# Reading a Nanobody Interface, Side Chain by Side Chain

A tryptophan sits on a loop at the very start of our target, beside helices that display phenylalanines, methionine, small alanines and several glutamates. The target is a DUF1799 domain-containing protein from Alcaligenaceae. What should a nanobody offer such a surface?

The target sequence: MWPENLPTFEAFIALSHCWTWVAPAMGRPVRVGIPSAEIESTLRLLRVKRRVRREMFIELRAMERAALEVFESNE

The starting nanobody: EVQLVESGGGLVQPGGSLRLSCAASGFTISNYFMSWVRQAPGKGLEWIGVILIGGYTFYNPSLKSLVTISRDNSKNTLYLQMNSLRAEDTATYYCARDSIESILPGRWETDIWGQGTTVTVSS

Predicted starting complex, target first:
Amino acid sequence: MWPENLPTFEAFIALSHCWTWVAPAMGRPVRVGIPSAEIESTLRLLRVKRRVRREMFIELRAMERAALEVFESNE
Amino acid sequence: EVQLVESGGGLVQPGGSLRLSCAASGFTISNYFMSWVRQAPGKGLEWIGVILIGGYTFYNPSLKSLVTISRDNSKNTLYLQMNSLRAEDTATYYCARDSIESILPGRWETDIWGQGTTVTVSS
């Protein structure tokens, strides 16, 4: 079920094109993370208030970690 | 075979508390995003919250103060703790296994549902 009206999830979607990829010598490219600068600029562009940015950053890193575990099992 | 079985529903008085359980078999719950969803009689589905693979939880903002999602990985069981229950919390409660491979809207899919457990909040 899609969690609607959850700003952290919306920010995570907006970052979908900002993943850093690395190409190992053998195998296909894998995602390794989202740069903090991309997160910062995205939160600014979405006009996230300064008082909640720290919490959203922590939440985005939690989502990033969970997504990496899913990607690792599939990629 | 993959199954989710909810339990712990029943009749509770307003202001009361209840803990629902969701026993999973055929897969390891800590490897998936797991959600709770409810449906009041004659209403649509309402998302309650999700627990991520790493254990972080997100909640529907309108329910955030009333609910807590947890899991016990050794029992492969998901929990929903509900407090300060009100008549409008009367619903069938479902646990669900979510796919989040694609994080775009409409690409977050539920691939396994439980049968549901009914909670009735009444004087």

Every structure and outcome here is a computed prediction, with nothing measured in an experiment. Residues are numbered sequentially along each chain, not by an antibody scheme. Each step mutates the best nanobody so far, which we call the working design.

## 1. L52I/I100P

Is L52I/I100P beneficial, detrimental or neutral? Beneficial, by a large predicted margin.

In CDR2, Ile52 keeps leucine's contacts with target Met63 and Ala66 and adds Ala62. In CDR3, Pro100 only grazes target Val70, as isoleucine does, but may stiffen the loop. The pose shifts, and framework Lys64 gains a salt bridge to target Glu55. We cannot divide the credit, and both mutations enter the working design.

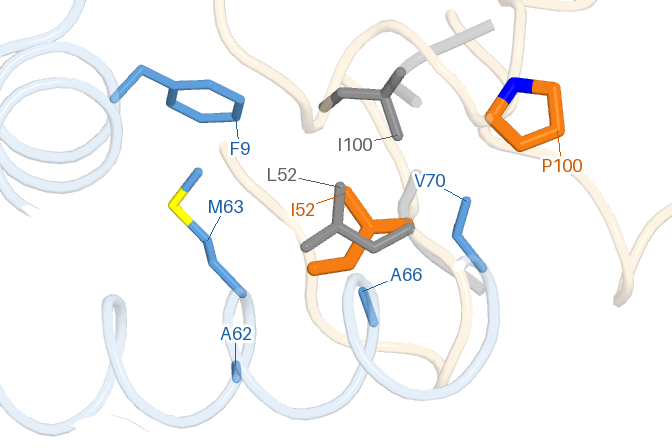
L52I/I100P, with old side chains gray, new ones orange, and target residues including Ala62, Met63, Ala66 and Val70 blue. The close-ups each come from a single predicted structure, whose polar contacts are dashed; the discussion ignores those that don't recur across predictions.

## 2. F58Y/R107K

Can F58Y/R107K out-bind the working design? No, it is predicted to fall far short.

CDR2's Phe58 lies against target Thr8, Phe9, Glu59 and Met63, while CDR3's Arg107 hardly reaches target Glu4. Burying a tyrosine hydroxyl could be costly, but the variant has no reliable pose in which to check that.

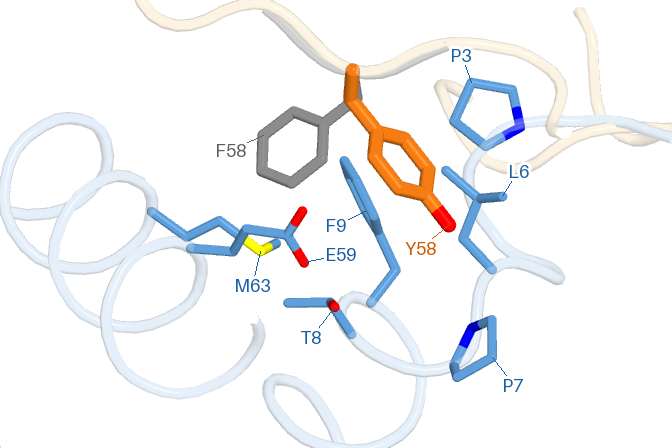
F58Y laid onto the earlier pose, near target Thr8, Phe9, Glu59 and Met63.

## 3. Y56F/W108Y

Does Y56F/W108Y raise binding? It doesn't; predicted binding drops sharply.

The pose shifts, and CDR2 position 56 trades target Ile58 and Glu59 for Met63, keeping Ala62. In CDR3, Trp108 meets target Pro3 and Phe9 and makes a backbone hydrogen bond to Glu4; tyrosine keeps only Phe9 and adds Ile13. Either rearrangement could be responsible.

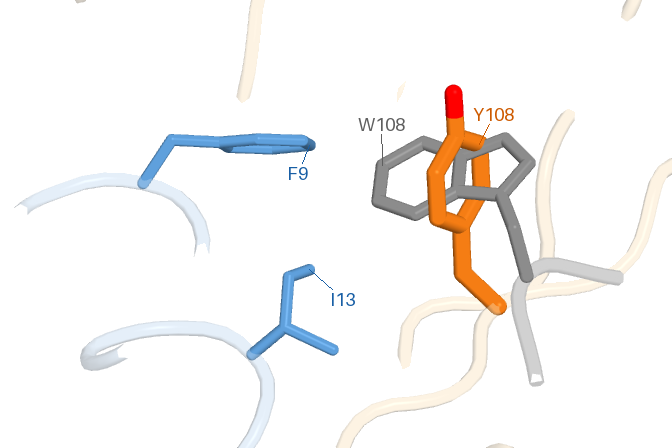
W108Y near target Phe9 and Ile13, with the old binder laid onto the new pose.

## 4. F33L/W108F

Does F33L/W108F improve binding, or is it a liability? It is a predicted liability.

The nanobody docks differently. CDR1 position 33 moves from target Ala66 to Phe9, while Phe108 meets target Trp2 and Phe9 without the bond to Glu4. Perhaps the larger side chains help maintain the earlier orientation.

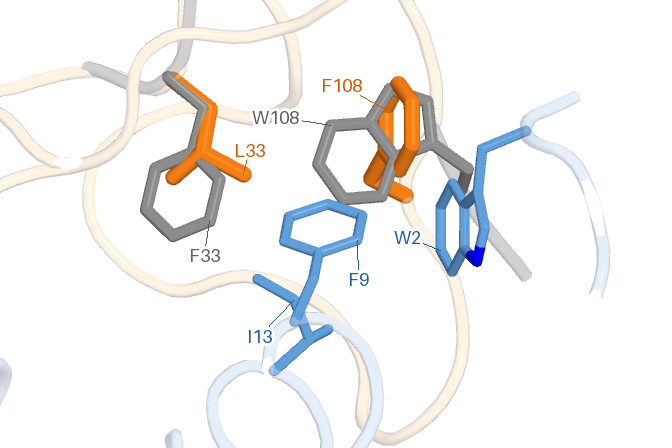
F33L/W108F near target Trp2, Phe9 and Ile13, with the old binder laid onto the new pose.

## 5. F58M/I103V

Which describes F58M/I103V: helpful, harmful or neutral? Very harmful, by the prediction.

Met58 retains most of phenylalanine's partners, though a flexible chain may fill the space less well than a ring. In CDR3, Ile103 spans target Phe12, Met63, Ala67 and Val70, whereas the shorter valine reaches only Ala67. Thinner hydrophobic packing is a likely cause.

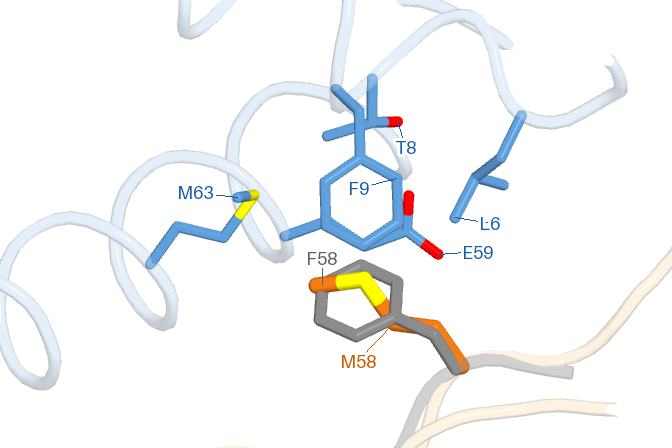
F58M among target Leu6, Thr8, Phe9, Glu59 and Met63.

## 6. Y56R/L104F

Can Y56R/L104F bind more tightly than the working design? No, its computed binding is far weaker.

Tyr56 rests on target Ile58, Glu59 and Ala62, and CDR3's Leu104 on target Phe71. Arginine near glutamate and ring against ring both sound reasonable, yet no dependable pose emerges, so contacts cannot explain the result.

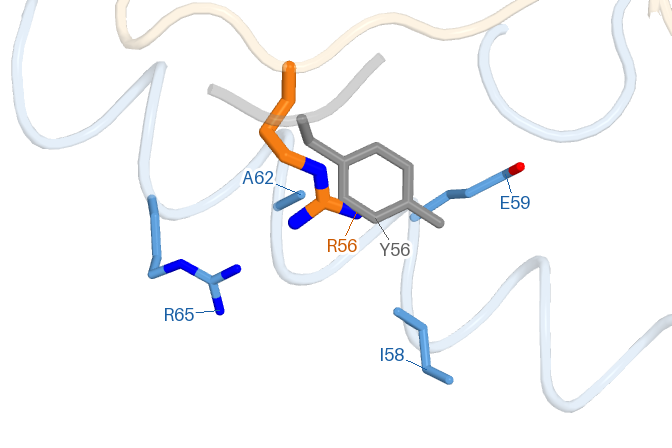
Y56R beside target Ile58, Glu59, Ala62 and Arg65.

## 7. I103F/W108Y

Would you say I103F/W108Y raises binding? It doesn't; it greatly lowers the modelled binding.

One CDR3 mutation enlarges the side chain facing target Phe12 and Met63, and the other shrinks the ring facing target Pro3 and Phe9. The variant's placement is uncertain. W108Y also appears in step 3, making it a suspect without isolating it.

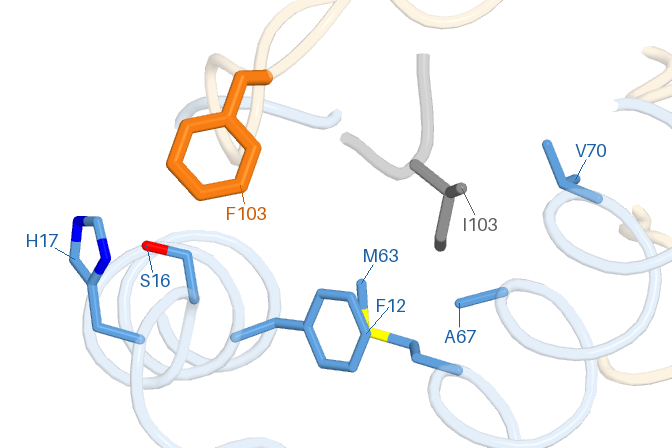
I103F laid onto the earlier pose, near target Phe12, Met63, Ala67 and Val70.

## 8. I53Y/F58M

Is I53Y/F58M an improvement or a liability? A serious liability, as predicted binding goes.

CDR2's Ile53 sits against target Ala66 and Glu69, where tyrosine may be too bulky, and binder position 58 again loses its ring. Without a trustworthy pose, both explanations remain guesses.

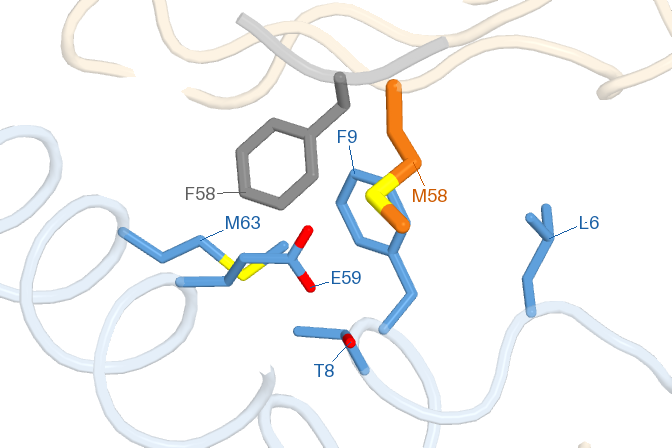
F58M with target Leu6, Thr8, Phe9, Glu59 and Met63.

## 9. Y56R/F58I

Should we call Y56R/F58I beneficial, detrimental or neutral? The prediction is strongly detrimental.

Both CDR2 rings that contact target Glu59 disappear, and no convincing complex is found. Glutamate has a carbon stem as well as a charge, and these rings may suit the stem and its nonpolar neighbours.

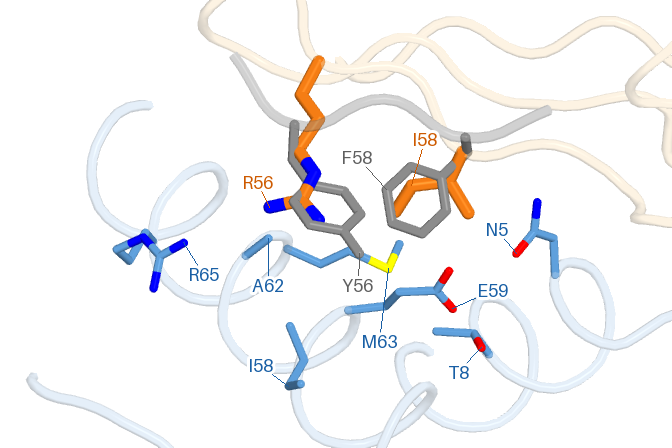
Y56R/F58I near target Thr8, Ile58, Glu59, Ala62 and Met63.

## 10. I52T/E101R

Can I52T/E101R outdo the working design? No, it is expected to bind far less well.

Threonine brings a hydroxyl to the position facing nonpolar target Ala62, Met63 and Ala66. Arginine replaces CDR3's Glu101, which hydrogen-bonds to target Asn74. Either could disrupt the fit, but the new pose is too uncertain to tell.

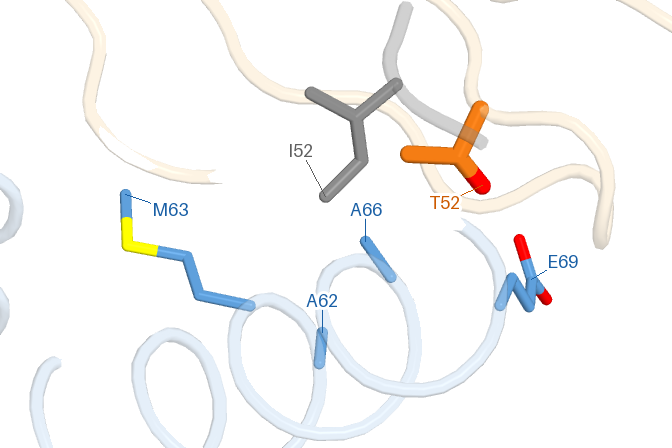
I52T near target Ala62, Met63, Ala66 and Glu69.

## 11. I53H/W108F

Does I53H/W108F strengthen binding? It doesn't; computed binding falls steeply.

Histidine puts a polar ring where isoleucine meets target Ala66, and phenylalanine offers target Pro3 and Phe9 less surface than tryptophan. Lost packing is plausible, although this variant cannot be placed reliably.

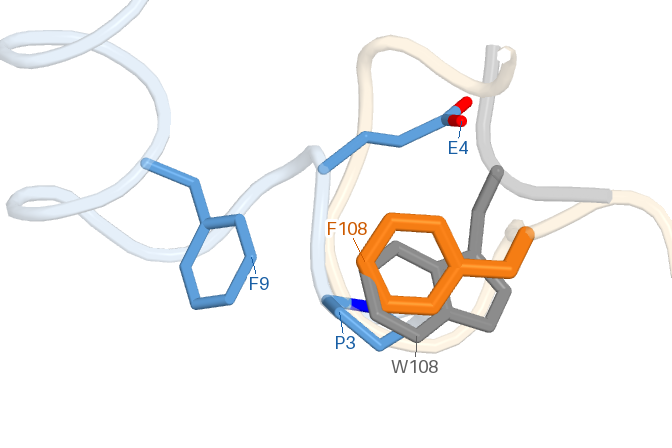
W108F laid onto the earlier pose, beside target Pro3, Glu4 and Phe9.

## 12. I103F/P105R

Does I103F/P105R help binding or hinder it? It helps, in the prediction.

Phe103 keeps target Phe12 and Met63 and reaches Phe9, while binder Leu104 takes over target Ala67 and Val70. Nearby in CDR3, Arg105 loses proline's contact with target Ser16 and finds no stable partner.

Aromatic packing seems the likelier source of the gain, though removing proline may let the loop adjust. Recall that I103F fares badly alongside W108Y: a pair's outcome is no verdict on each member. Both mutations join the working design.

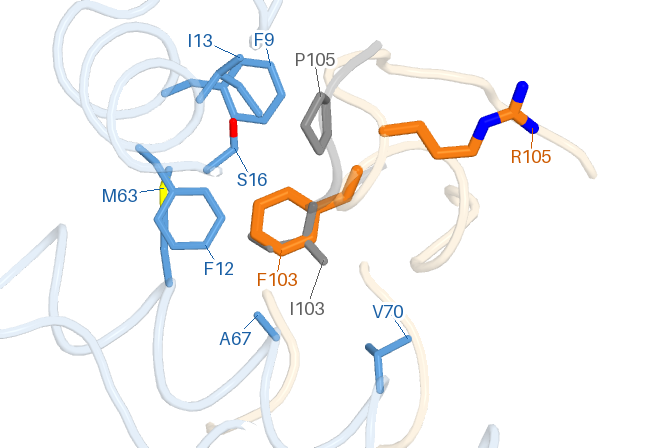
I103F/P105R near target Phe9, Phe12, Ser16, Met63, Ala67 and Val70.

## 13. I53V/Y56R

Is I53V/Y56R favorable, unfavorable or neutral? Highly unfavorable, as modelled.

Val53 keeps target Ala66 but loses Glu69. Arg56 forms a salt bridge with target Glu59, giving up tyrosine's packing. As the pose shifts, binder Lys64 loses its bridge to target Glu55, and binder Phe103 leaves target Phe9 and Met63. The new charge pair apparently cannot repay those losses.

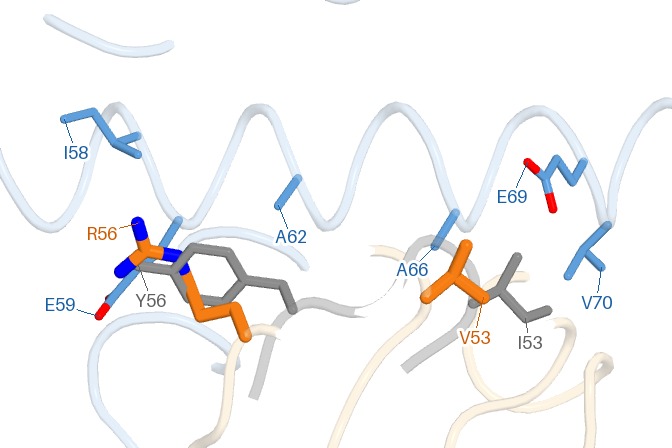
I53V/Y56R near target Ile58, Glu59, Ala62, Ala66 and Glu69.

## 14. Y56H/E101T

Can Y56H/E101T out-bind the working design? No, its predicted binding falls short.

His56 still lies against target Glu59 and Ala62 but misses Ile58, and Thr101 loses the hydrogen bond to target Asn74. Both replacements may simply be too short.

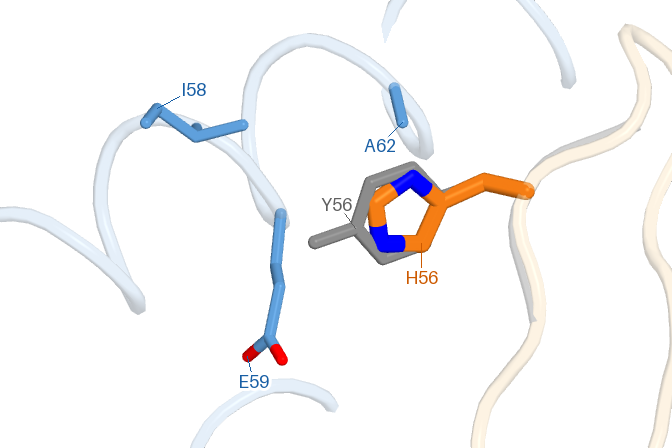
Y56H beside target Ile58, Glu59 and Ala62.

## 15. P100F/L104W

Does P100F/L104W raise binding? It does, according to the prediction.

Where Pro100 contacts only target Val70, Phe100 also reaches Phe12, Ala67 and Phe71. Trp104 gives up leucine's contacts with target Ala67 and Val70, keeps Phe71, and adds Phe12, Ser16 and Trp19. The larger rings appear to share out a broad, aromatic surface, and both are carried forward.

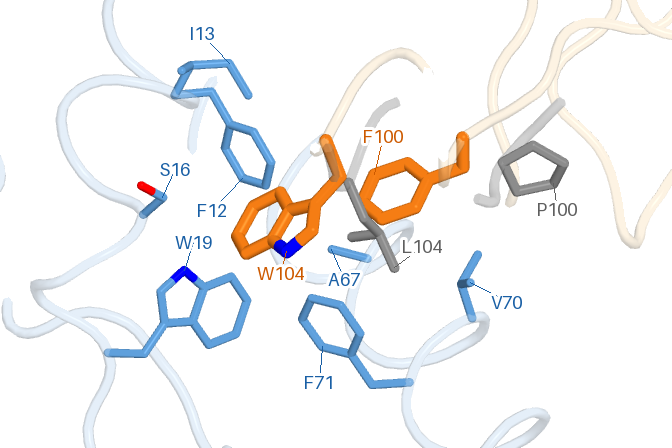
P100F/L104W among target Phe12, Ser16, Trp19, Ala67, Val70 and Phe71.

## 16. F103I/R107K

Does F103I/R107K improve binding, or is it a liability? It is computed to be a liability.

Phe103 nestles among target Phe9, Phe12, Ile13 and Met63, whereas isoleucine merely brushes Ile13. Binder Phe100 also loses target Phe12. Position 107 skims target Glu4 with either side chain, so the missing ring is the more probable cause.

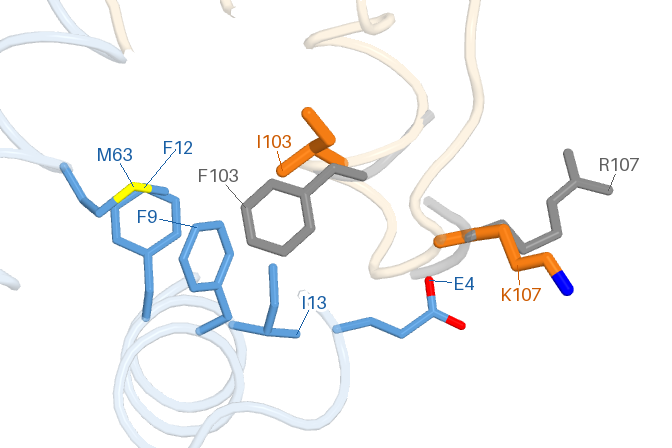
F103I/R107K near target Glu4, Phe9, Phe12, Ile13 and Met63.

## 17. Y59M/W104H

Which label fits Y59M/W104H: beneficial, detrimental or neutral? Detrimental, with a large predicted loss.

CDR2 position 59 scarcely meets target Leu6 before or after. His104 retains target Phe71 but loses Phe12, Ser16 and Trp19, and some framework contacts change too. A small polar ring probably covers this patch poorly.

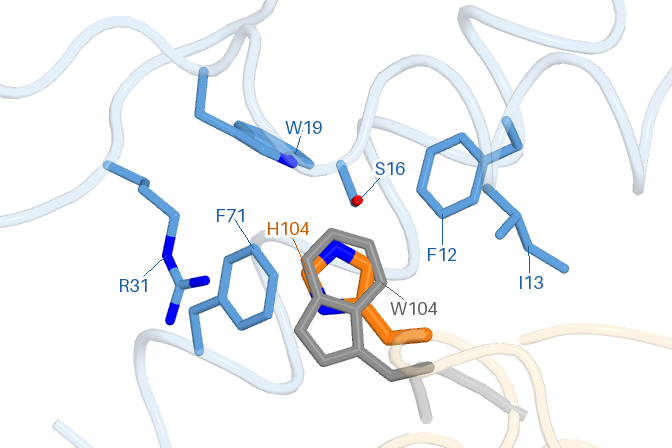
W104H near target Phe12, Ser16, Trp19 and Phe71.

## 18. F103V/W104F

Can F103V/W104F beat the working design? No, its modelled binding is far weaker.

Val103 makes only glancing contact with target Phe9, Ile13 and Met63. Phe104 holds target Phe12 and Phe71 but misses Ser16 and Trp19, and binder Phe100 and Trp108 also lose contacts. Both replacements are hydrophobic, which suggests that size matters too.

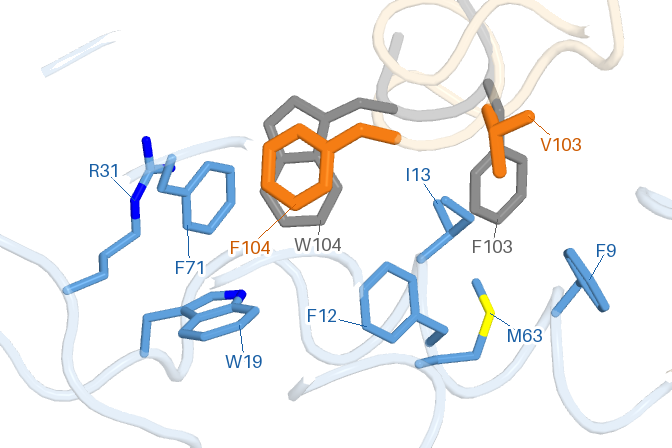
F103V/W104F near target Phe9, Phe12, Ile13, Trp19, Met63 and Phe71.

## What does this target want from a binder?

The best design comes from step 15 and is predicted to bind far better than the start. It carries L52I/I100F/I103F/L104W/P105R.

Its sequence: EVQLVESGGGLVQPGGSLRLSCAASGFTISNYFMSWVRQAPGKGLEWIGVIIIGGYTFYNPSLKSLVTISRDNSKNTLYLQMNSLRAEDTATYYCARDSFESFWRGRWETDIWGQGTTVTVSS

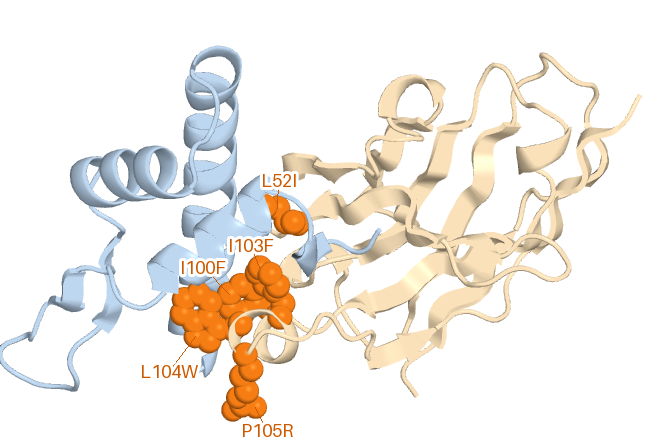
The final complex, with the target pale blue, the binder pale orange and side chains that differ from the start as orange spheres.

The predictions favor large aromatic side chains in CDR3. Phe100, Phe103 and Trp104 gather around target Phe12, while Trp108 covers target Trp2, Pro3, Glu4 and Phe9. In CDR2, they favor isoleucines at 52 and 53 against target Ala66, with the rings of Tyr56 and Phe58 against target Glu59. CDR1's Phe33 meets the same helical face.

Framework residues, including Trp47, hold the start of the target chain. Polar links run from binder Lys64 to target Glu55 and from binder Glu101 to target Asn74.

And what should we avoid? Because every step pairs mutations, advice on single positions remains an inference. Still, the predictions disfavor smaller side chains at binder positions 103, 104 and 108, polar ones at 52 and 53, and every replacement tried at 56, 58 and 101. They favor keeping broad, close-fitting hydrophobic packing, even where a nearby glutamate offers a salt bridge in exchange.